# Shaping a minibinder against Onchocerca ochengi hyaluronidase

The starting design was a helical minibinder of 94 residues, modelled against hyaluronidase from Onchocerca ochengi. It lay across a largely hydrophobic target helix and reached into the surrounding loops.

The target sequence, possibly a single domain of the protein: MKNLYFSRIGRLYKEVDALFPSIYIPHRGSNVTSCLYVASVLLEAGRCAKKRSPEIPIYPYVGFEYFPINLTNPFYTRRDLRSSLGQAFYVGAEGSIIWSTSKNMTERCSGIADYVDKYLGPEIANLANLTSTKTANTTESFCQKWNVTMESEF

The starting binder: SSEAELTEVEQELFALLAQGGIKVTDADLAELRRLKAEAERNLRAATTPEDRDEWRMVARYAENLIRVIAEFLERRRTGKGIGKATLSDYGYRN

Co-folded model of the target and the binder:
């Protein structure tokens, strides 16, 4: 018997007060597949959260690098950053947990710092502005909405 | 599926795919199947728990997309219908 304390307070699923879905995009595929994947995870997490009374919050884990990490250009395009972090903001997740592996961090650190300064940080600020002016549009999917604004490159 | 019944999440995803501007093809499905096979090979070859976890994540990414896209394309091809759900945010918070 591993841990009597866990057994007595029930299984982790029944005792959690928040959901932490992983919305990592590991492959630089088409914009459609990335957006669809993240939508599938967030919709299922939302369905699970709504089964609780009161509804529990969602805190997605979000990456910014494709797998396997290519030291030359591992970073999400703006399109994929919006497909992951942007969707989380759009749907009103309570927050996001931005994560990166510690592997080879000595070689990766300056590239990550540059990406954060030039692209990730500004995009977070932009998304925060957009959510403050959010309007409901039941005839437009948020993947279509993001497609229209994804012409800008990183 | 012989049942042909869609879950609520599947209905939302199919509405997303059906609205146009968001197109998936047999080529996308083929690419995802290659990705899954690659991830499974690398998972078997991985020598550290960290590498196994990463390739397992890639395999799950591909499998989720394959399941949804294959079912959508099959229903579109055979005319079985893709649901009538209007896209909503019931799975997301306002």
């Amino acid at each position: 018997m591993k841990n009597l304390y866990f057994s007595r307070i029930g299984r982790l699923y029944k005792e959690v007060d928040a959901l932490f879905p992983s919305i990592y995009i590991p492959h630089r595929g088409s914009n459609v597949t990335s957006c669809l994947y993240v939508a599938s995870v967030l919709l299922e997490a939302g369905r699970c959260a709504k089964k609780r009374s009161p509804e529990i919050p969602i805190y997605p884990y979000v990456g910014f690098e494709y797998f396997p990490i290519n030291l030359t250009n591992p970073f999400y395009t703006r399109r994929d950053l919006r497909s992951s972090l942007g969707q989380a903001f759009y749907v009103g997740a309570e927050g996001s947990i931005i994560w990166s592996t510690s592997k080879n961090m000595t070689e990766r650190c300056s590239g990550i710092a540059d990406y954060v300064d030039k692209y990730l940080g500004p995009e977070i600020a932009n998304l925060a502005n957009l959510t403050s002016t959010k309007t409901a549009n039941t005839t437009e999917s948020f993947c279509q909405k993001w497609n229209v604004t994804m012409e800008s490159e990183f | 599926s012989s049942e042909a019944e869609l879950t609520e999440v599947e209905q939302e995803l199919f509405a997303l795919l059906a609205q146009g501007g968001i197109k998936v093809t047999d080529a996308d499905l083929a690419e995802l199947r290659r990705l899954k096979a690659e991830a499974e090979r690398n998972l078997r070859a991985a020598t550290t728990p960290e590498d196994r976890d990463e390739w397992r994540m890639v395999a799950r990414y591909a499998e989720n997309l394959i399941r949804v896209i294959a079912e959508f394309l099959e229903r579109r091809r055979t005319g079985k219908g893709i649901g009538k759900a209007t896209l909503s945010d019931y799975g997301y918070r306002n």

On the binder's first helix, V9, L13 and L17 covered a strip of the target formed by L36, A39, S40, L43 and E44. The second helix met target H27 through E31 and L35. The third laid Y61 and L65 against target Y37, while its D51 and E54 formed salt bridges with target K103. The fourth helix and the tail added contacts around target S141 and F142.

All structures and binding effects described here were computed, and none was measured in a laboratory. At each step, a script made one replacement in the parent, meaning the best design up to that point.

## Around the target's central helix

The first step, L87A, shortened a leucine on the binder's fourth helix that rested against target S141. Predicted affinity was lower. The alanine had no stable partner, the binder shifted, and its V9 and L13 both lost touch with target L43. The leucine may have acted as a prop that kept the first helix seated.

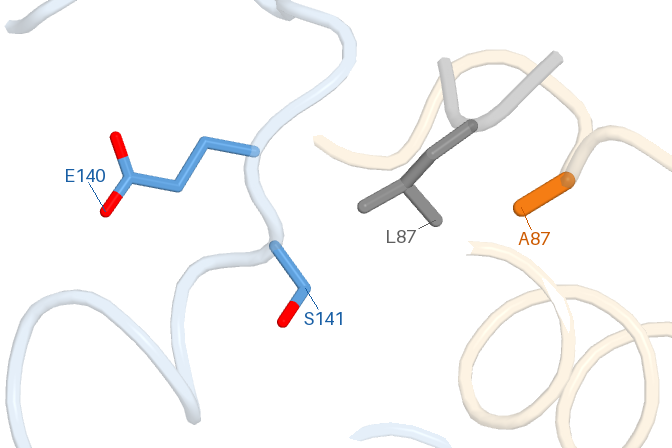
L87A beside target E140 and S141, with the old side chain in gray, the new one in orange and target residues in blue. Dashes in these pictures mark polar contacts in a single prediction; the discussion ignores those that don't recur across predictions.

L17F put an aromatic ring on the first helix, where leucine had leaned on target L36. Computed binding went down sharply. The phenylalanine still reached L36, but binder L13 came away from target L36 and L43, and binder E31 lost its hydrogen bond to target H27. The broad, rigid ring probably fitted this spot only by displacing the binder.

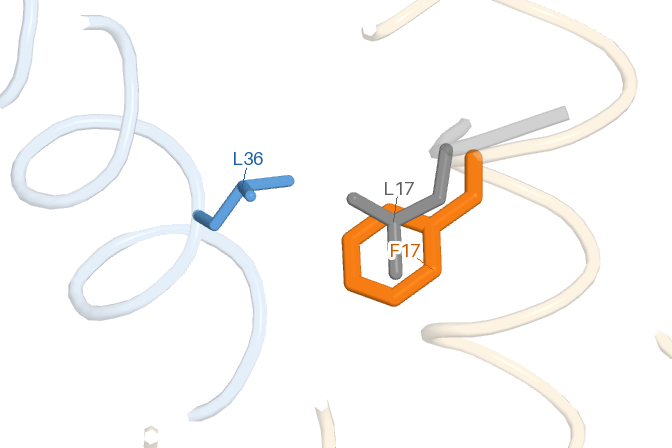
L17F next to target L36.

E10T exchanged a first-helix glutamate, which had no lasting contact with the target, for threonine. The replacement was predicted to strengthen binding, and this design became the parent. T10 did not engage the target either, although the pose adjusted and binder L16 moved from target S141 to F142. The contacts offered no clear explanation for the gain.

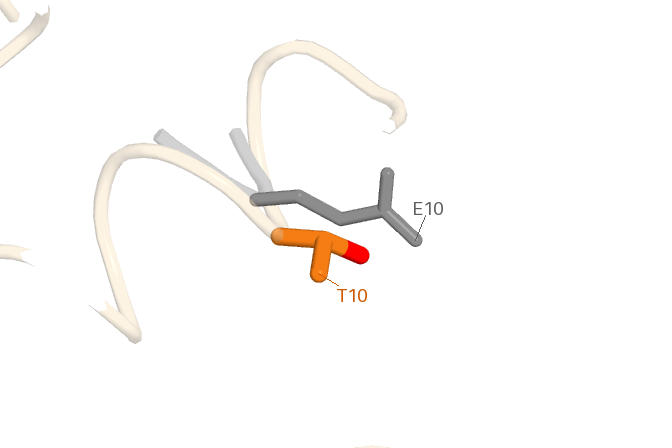
E10T, with no target residue close enough to be drawn.

## The second and third helices

On the second helix, L35F replaced the leucine lying against target H27. The result was expected to be a much weaker binder. The ring settled against target P26 and Y37 instead, and the pose changed. Binder E8 gained a salt bridge to target R47, but the one between binder D51 and target K103 broke, and the first helix lost some packing. Making room for the ring seems to have cost more than its new contacts returned.

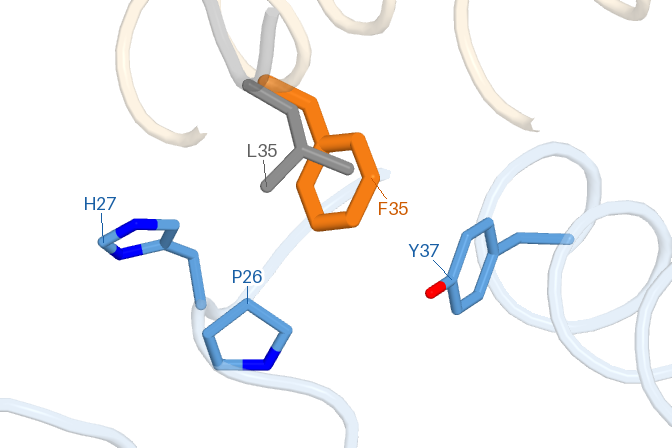
L35F with target P26, H27 and Y37, the old binder overlaid on the new pose.

R60K kept a positive charge at a third-helix position where the parent's arginine touched target Y5. Predicted affinity was essentially unchanged, so the arginine stayed. In a shifted pose, the lysine only grazed target Y37, which suggested that the contact with Y5 had contributed little.

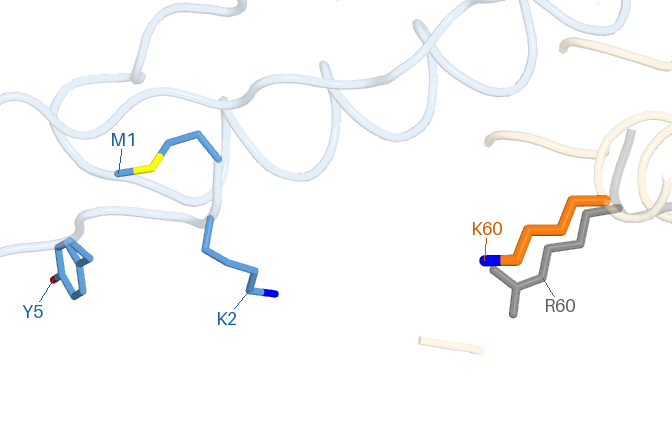
R60K near target M1, K2 and Y5.

Farther along that helix, V68F enlarged a valine with no stable target partner. Computed binding went up, and V68F was carried forward alongside E10T. The phenylalanine made no lasting target contact of its own, but the binder settled differently: its D28 and the backbone of its K23 now formed hydrogen bonds with target N31, and its L16 returned to target S141. The ring may have altered packing within the binder in a way that brought it closer to the N31 loop.

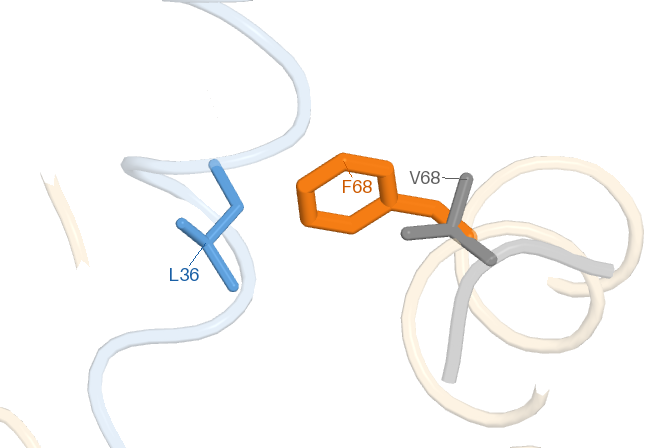
V68F and the nearby target residue L36.

E54Y placed tyrosine where a binder glutamate had touched target P68 and paired with target K103. This was predicted to weaken binding greatly. The tyrosine lay against target F67 and hydrogen-bonded to its backbone, but the salt bridge disappeared, as did the hydrogen bonds to target N31. Loss of the negative charge, added bulk or both could have been responsible.

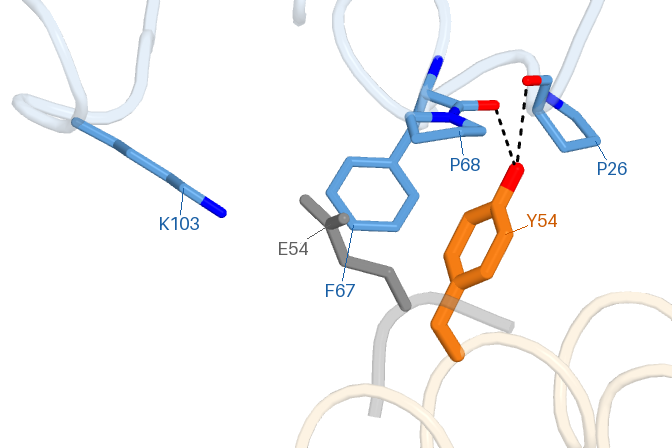
E54Y among target P26, F67, P68 and K103.

## The binder's tail and the target's N31 loop

Y92F removed the hydroxyl from a tyrosine in the binder's tail. In the starting design it had sat among target L42, L43, V91 and F142, but in the current parent it had no persistent contact. Computed binding stayed about level, and the parent was kept. The phenylalanine merely brushed target F142, consistent with a tail that was by then contributing little.

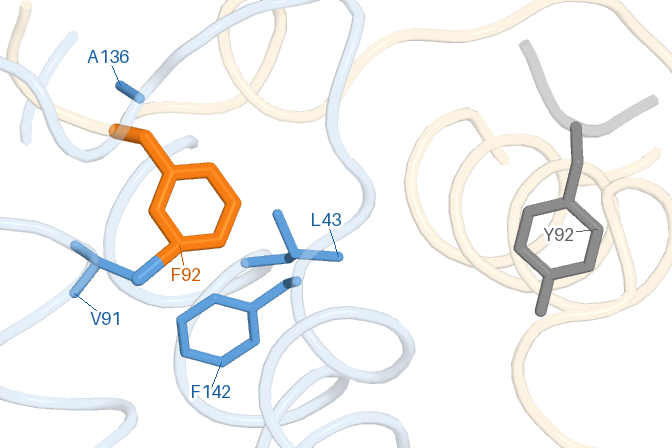
Y92F with target L43, V91, A136 and F142, the old binder overlaid on the new pose.

D28E added a methylene group to the second-helix aspartate that hydrogen-bonded to target N31 and nestled against N31 and T33. Predicted affinity fell. The glutamate retained only the T33 contact, and the hydrogen bonds from binder K23 to target N31 and from binder E31 to the side chain of target S30 were lost. Since the charge was the same, the shorter reach of aspartate was probably what suited this loop.

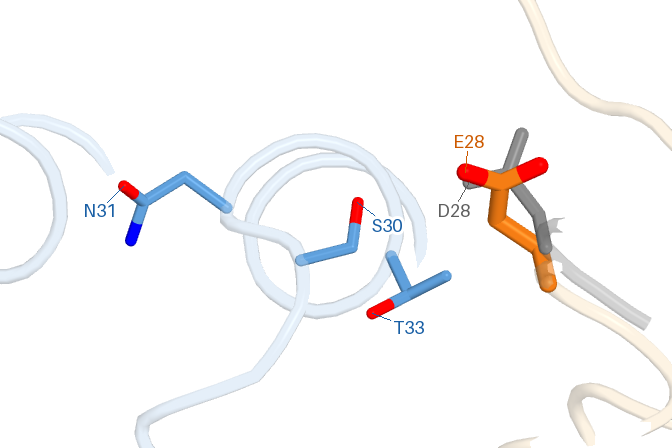
D28E facing target S30, N31 and T33.

## The target's L36 and K103 patches

L17V tried a smaller side chain in place of the binder leucine that met target L36. The variant was expected to bind far more weakly. Valine still touched L36, and binder E12 gained a salt bridge to target R47, yet contacts with target L43 and N31 slipped away. With both a larger and a smaller hydrophobic residue faring badly, the position appeared to depend on leucine's particular shape.

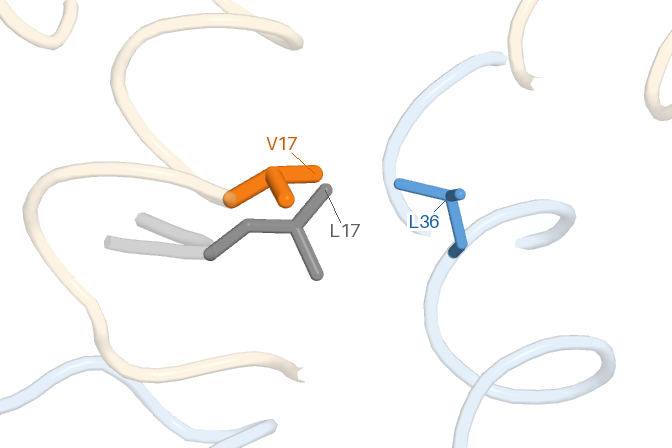
L17V alongside target L36.

E54D shortened the binder glutamate that contacted target P68 and K103, while preserving its charge. Predicted affinity hardly moved, and glutamate was retained. The aspartate sat against target F67 and P68 without a salt bridge to K103. That bridge therefore looked dispensable, and the tyrosine's poor showing more likely reflected its size or the loss of negative charge in the area.

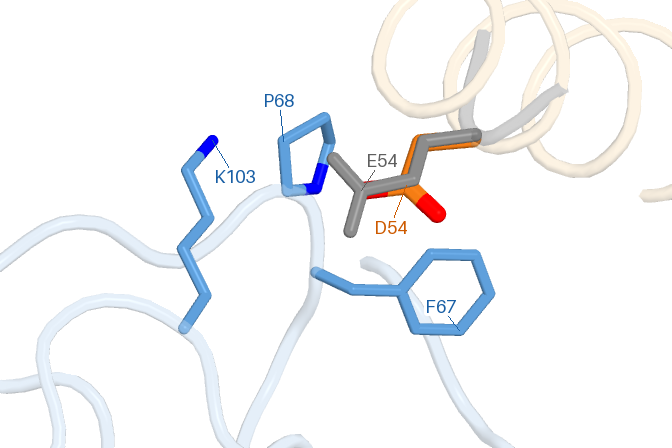
E54D with target F67, P68 and K103.

## The first helix and the polar rim

T7S trimmed a methyl group from a first-helix threonine that made no sustained contact with the target. Computed binding went down. Serine was equally uninvolved, but the pose moved, separating binder D28 from target N31 and binder E31 from the backbone of target S30. Nothing in the local contacts showed why so small a change had this effect.

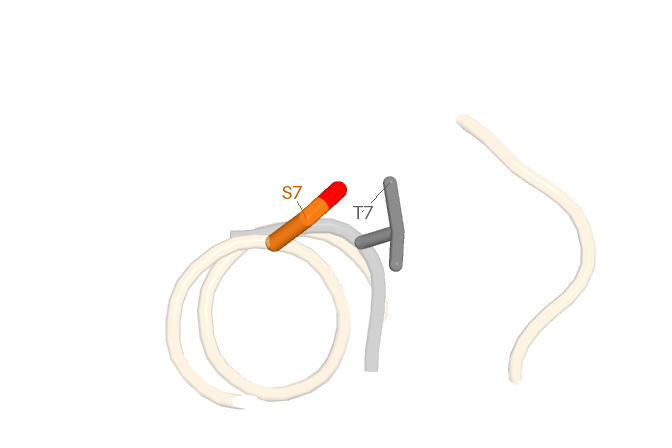
T7S, with no target residue near enough to appear.

E31R reversed the charge of the binder glutamate that hydrogen-bonded to target H27 and to both the side chain and backbone of target S30. Predicted affinity was much lower. Arginine only skimmed S30, and contacts with neighboring target N31 were also lost. A carboxylate accepts hydrogen bonds whereas arginine's side chain donates them, so the longer, positive residue was probably a poor match for this loop.

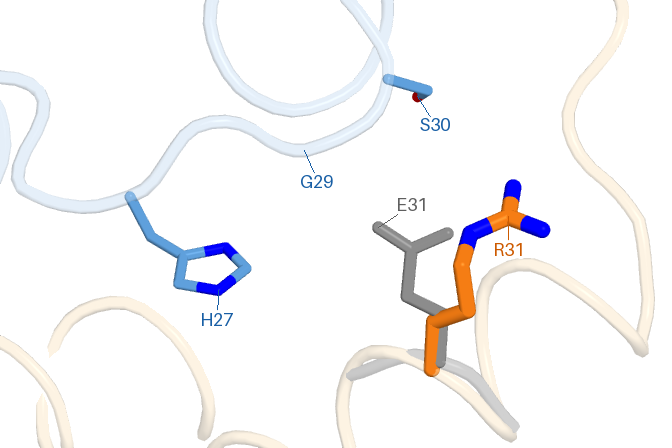
E31R beside target H27, G29 and S30.

V9W introduced tryptophan where a compact first-helix valine had fitted against target L43 and E44. It was predicted to weaken binding substantially. The indole reached target E44 and R47 but gave up L43, and the binder's hydrogen bonds to target N31 vanished. The overall pose held, suggesting that a bulky residue here could disturb distant contacts without much movement.

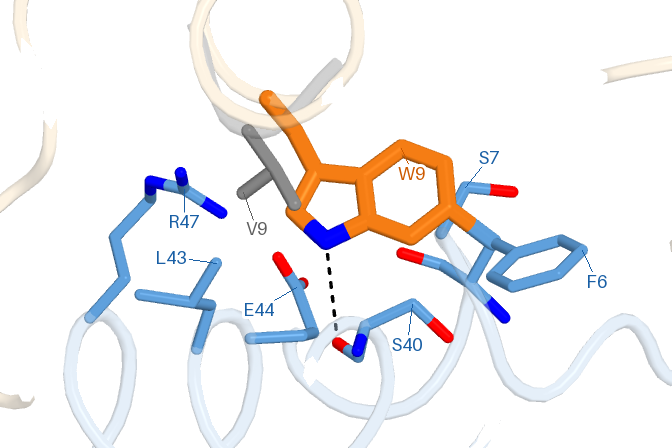
V9W among target F6, S7, S40, L43, E44 and R47.

At the end of the first helix, G20N gave a side chain to a glycine that had no regular target partner. The design was expected to be a weaker binder. Asparagine touched target Q144, while in the altered pose binder D28 switched its hydrogen bond from target N31 to S30 and binder K23 let go of N31. Glycine readily adopts the backbone angles needed to end a helix, and that freedom may have helped position the following loop.

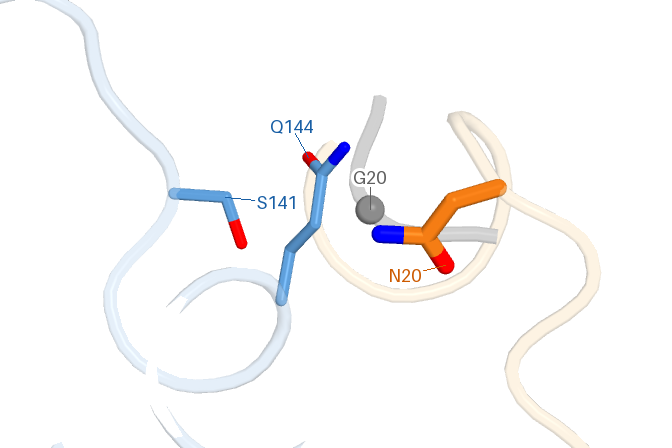
G20N near target S141 and Q144.

E31P put proline in the second helix, replacing the glutamate bonded to target H27 and S30. Computed binding dropped steeply. Proline made no stable target contact, and the shifted binder lost its hydrogen bonds to target N31 too. It may have distorted the helix, but the similarly large penalty for arginine pointed to the missing glutamate hydrogen bonds as a shared cause.

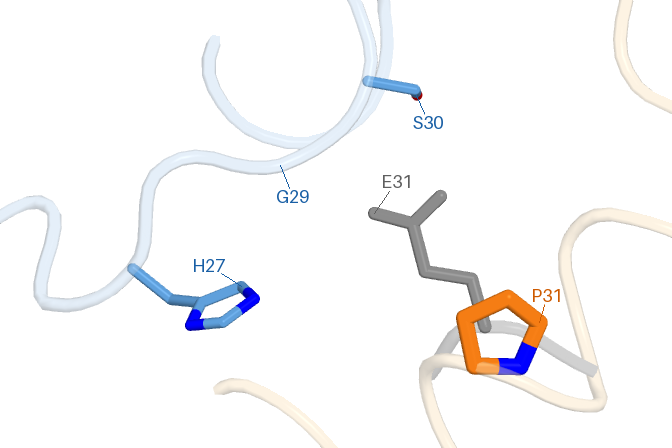
E31P with target H27, G29 and S30.

D51N swapped the third-helix aspartate paired with target K103 for a neutral amide of similar size. Predicted affinity declined. Asparagine made only glancing contact with K103, and binder E54 slid from target P68 to F67. Because the shape changed so little, the lost charge attraction was the likeliest reason.

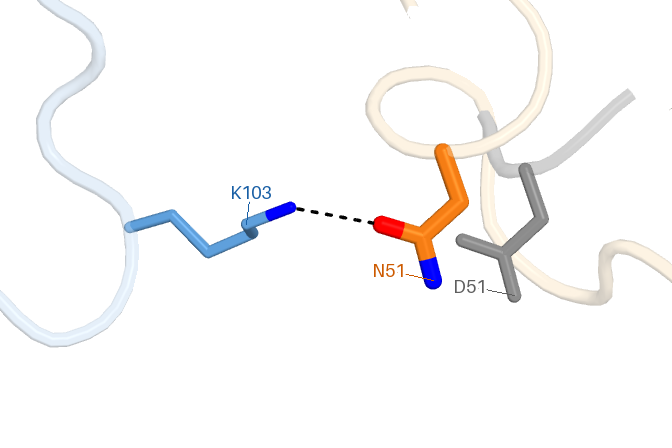
D51N opposite target K103.

## What this target wants from a binder

The best design overall carried E10T/V68F. It was predicted to bind far more strongly than the starting design, and its interface was modelled with confidence. Each replacement helped in its own step, apparently indirectly, since neither new side chain held a lasting target contact.

Its sequence: SSEAELTEVTQELFALLAQGGIKVTDADLAELRRLKAEAERNLRAATTPEDRDEWRMVARYAENLIRFIAEFLERRRTGKGIGKATLSDYGYRN

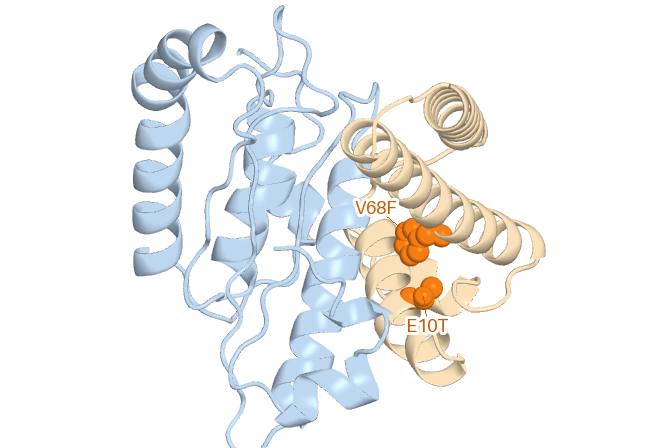
The whole final complex, with the target in pale blue, the binder in pale orange and the E10T/V68F side chains as orange spheres.

The predictions favored closely fitted hydrophobic side chains over the target helix running from T33 to E44. Binder V9, L13, L17, Y61, L65 and I69 covered that surface, while W55, M57 and V58 met the target loops around P26, F67 and P68, though most of these positions were never varied. Among those that were, the preference was for valine at binder position 9 and leucine at 17, 35 and 87. Aromatic replacements at 9, 17 and 35 were strongly disfavored, and shrinking 17 or 87 also lowered predicted affinity.

At the polar rim, the predictions favored acidic binder residues of the appropriate length: aspartate at 28 for target N31, glutamate at 31 for target H27 and S30, and aspartate at 51 for target K103. Binder position 54 accepted either acid but not tyrosine. Away from direct contact, the preferred binder residues were threonine at 7 and 10, glycine at 20 and phenylalanine at 68. Changes that loosened the hold on target N31 repeatedly coincided with weaker computed binding, so the predictions favored preserving that hold over gaining a new contact elsewhere.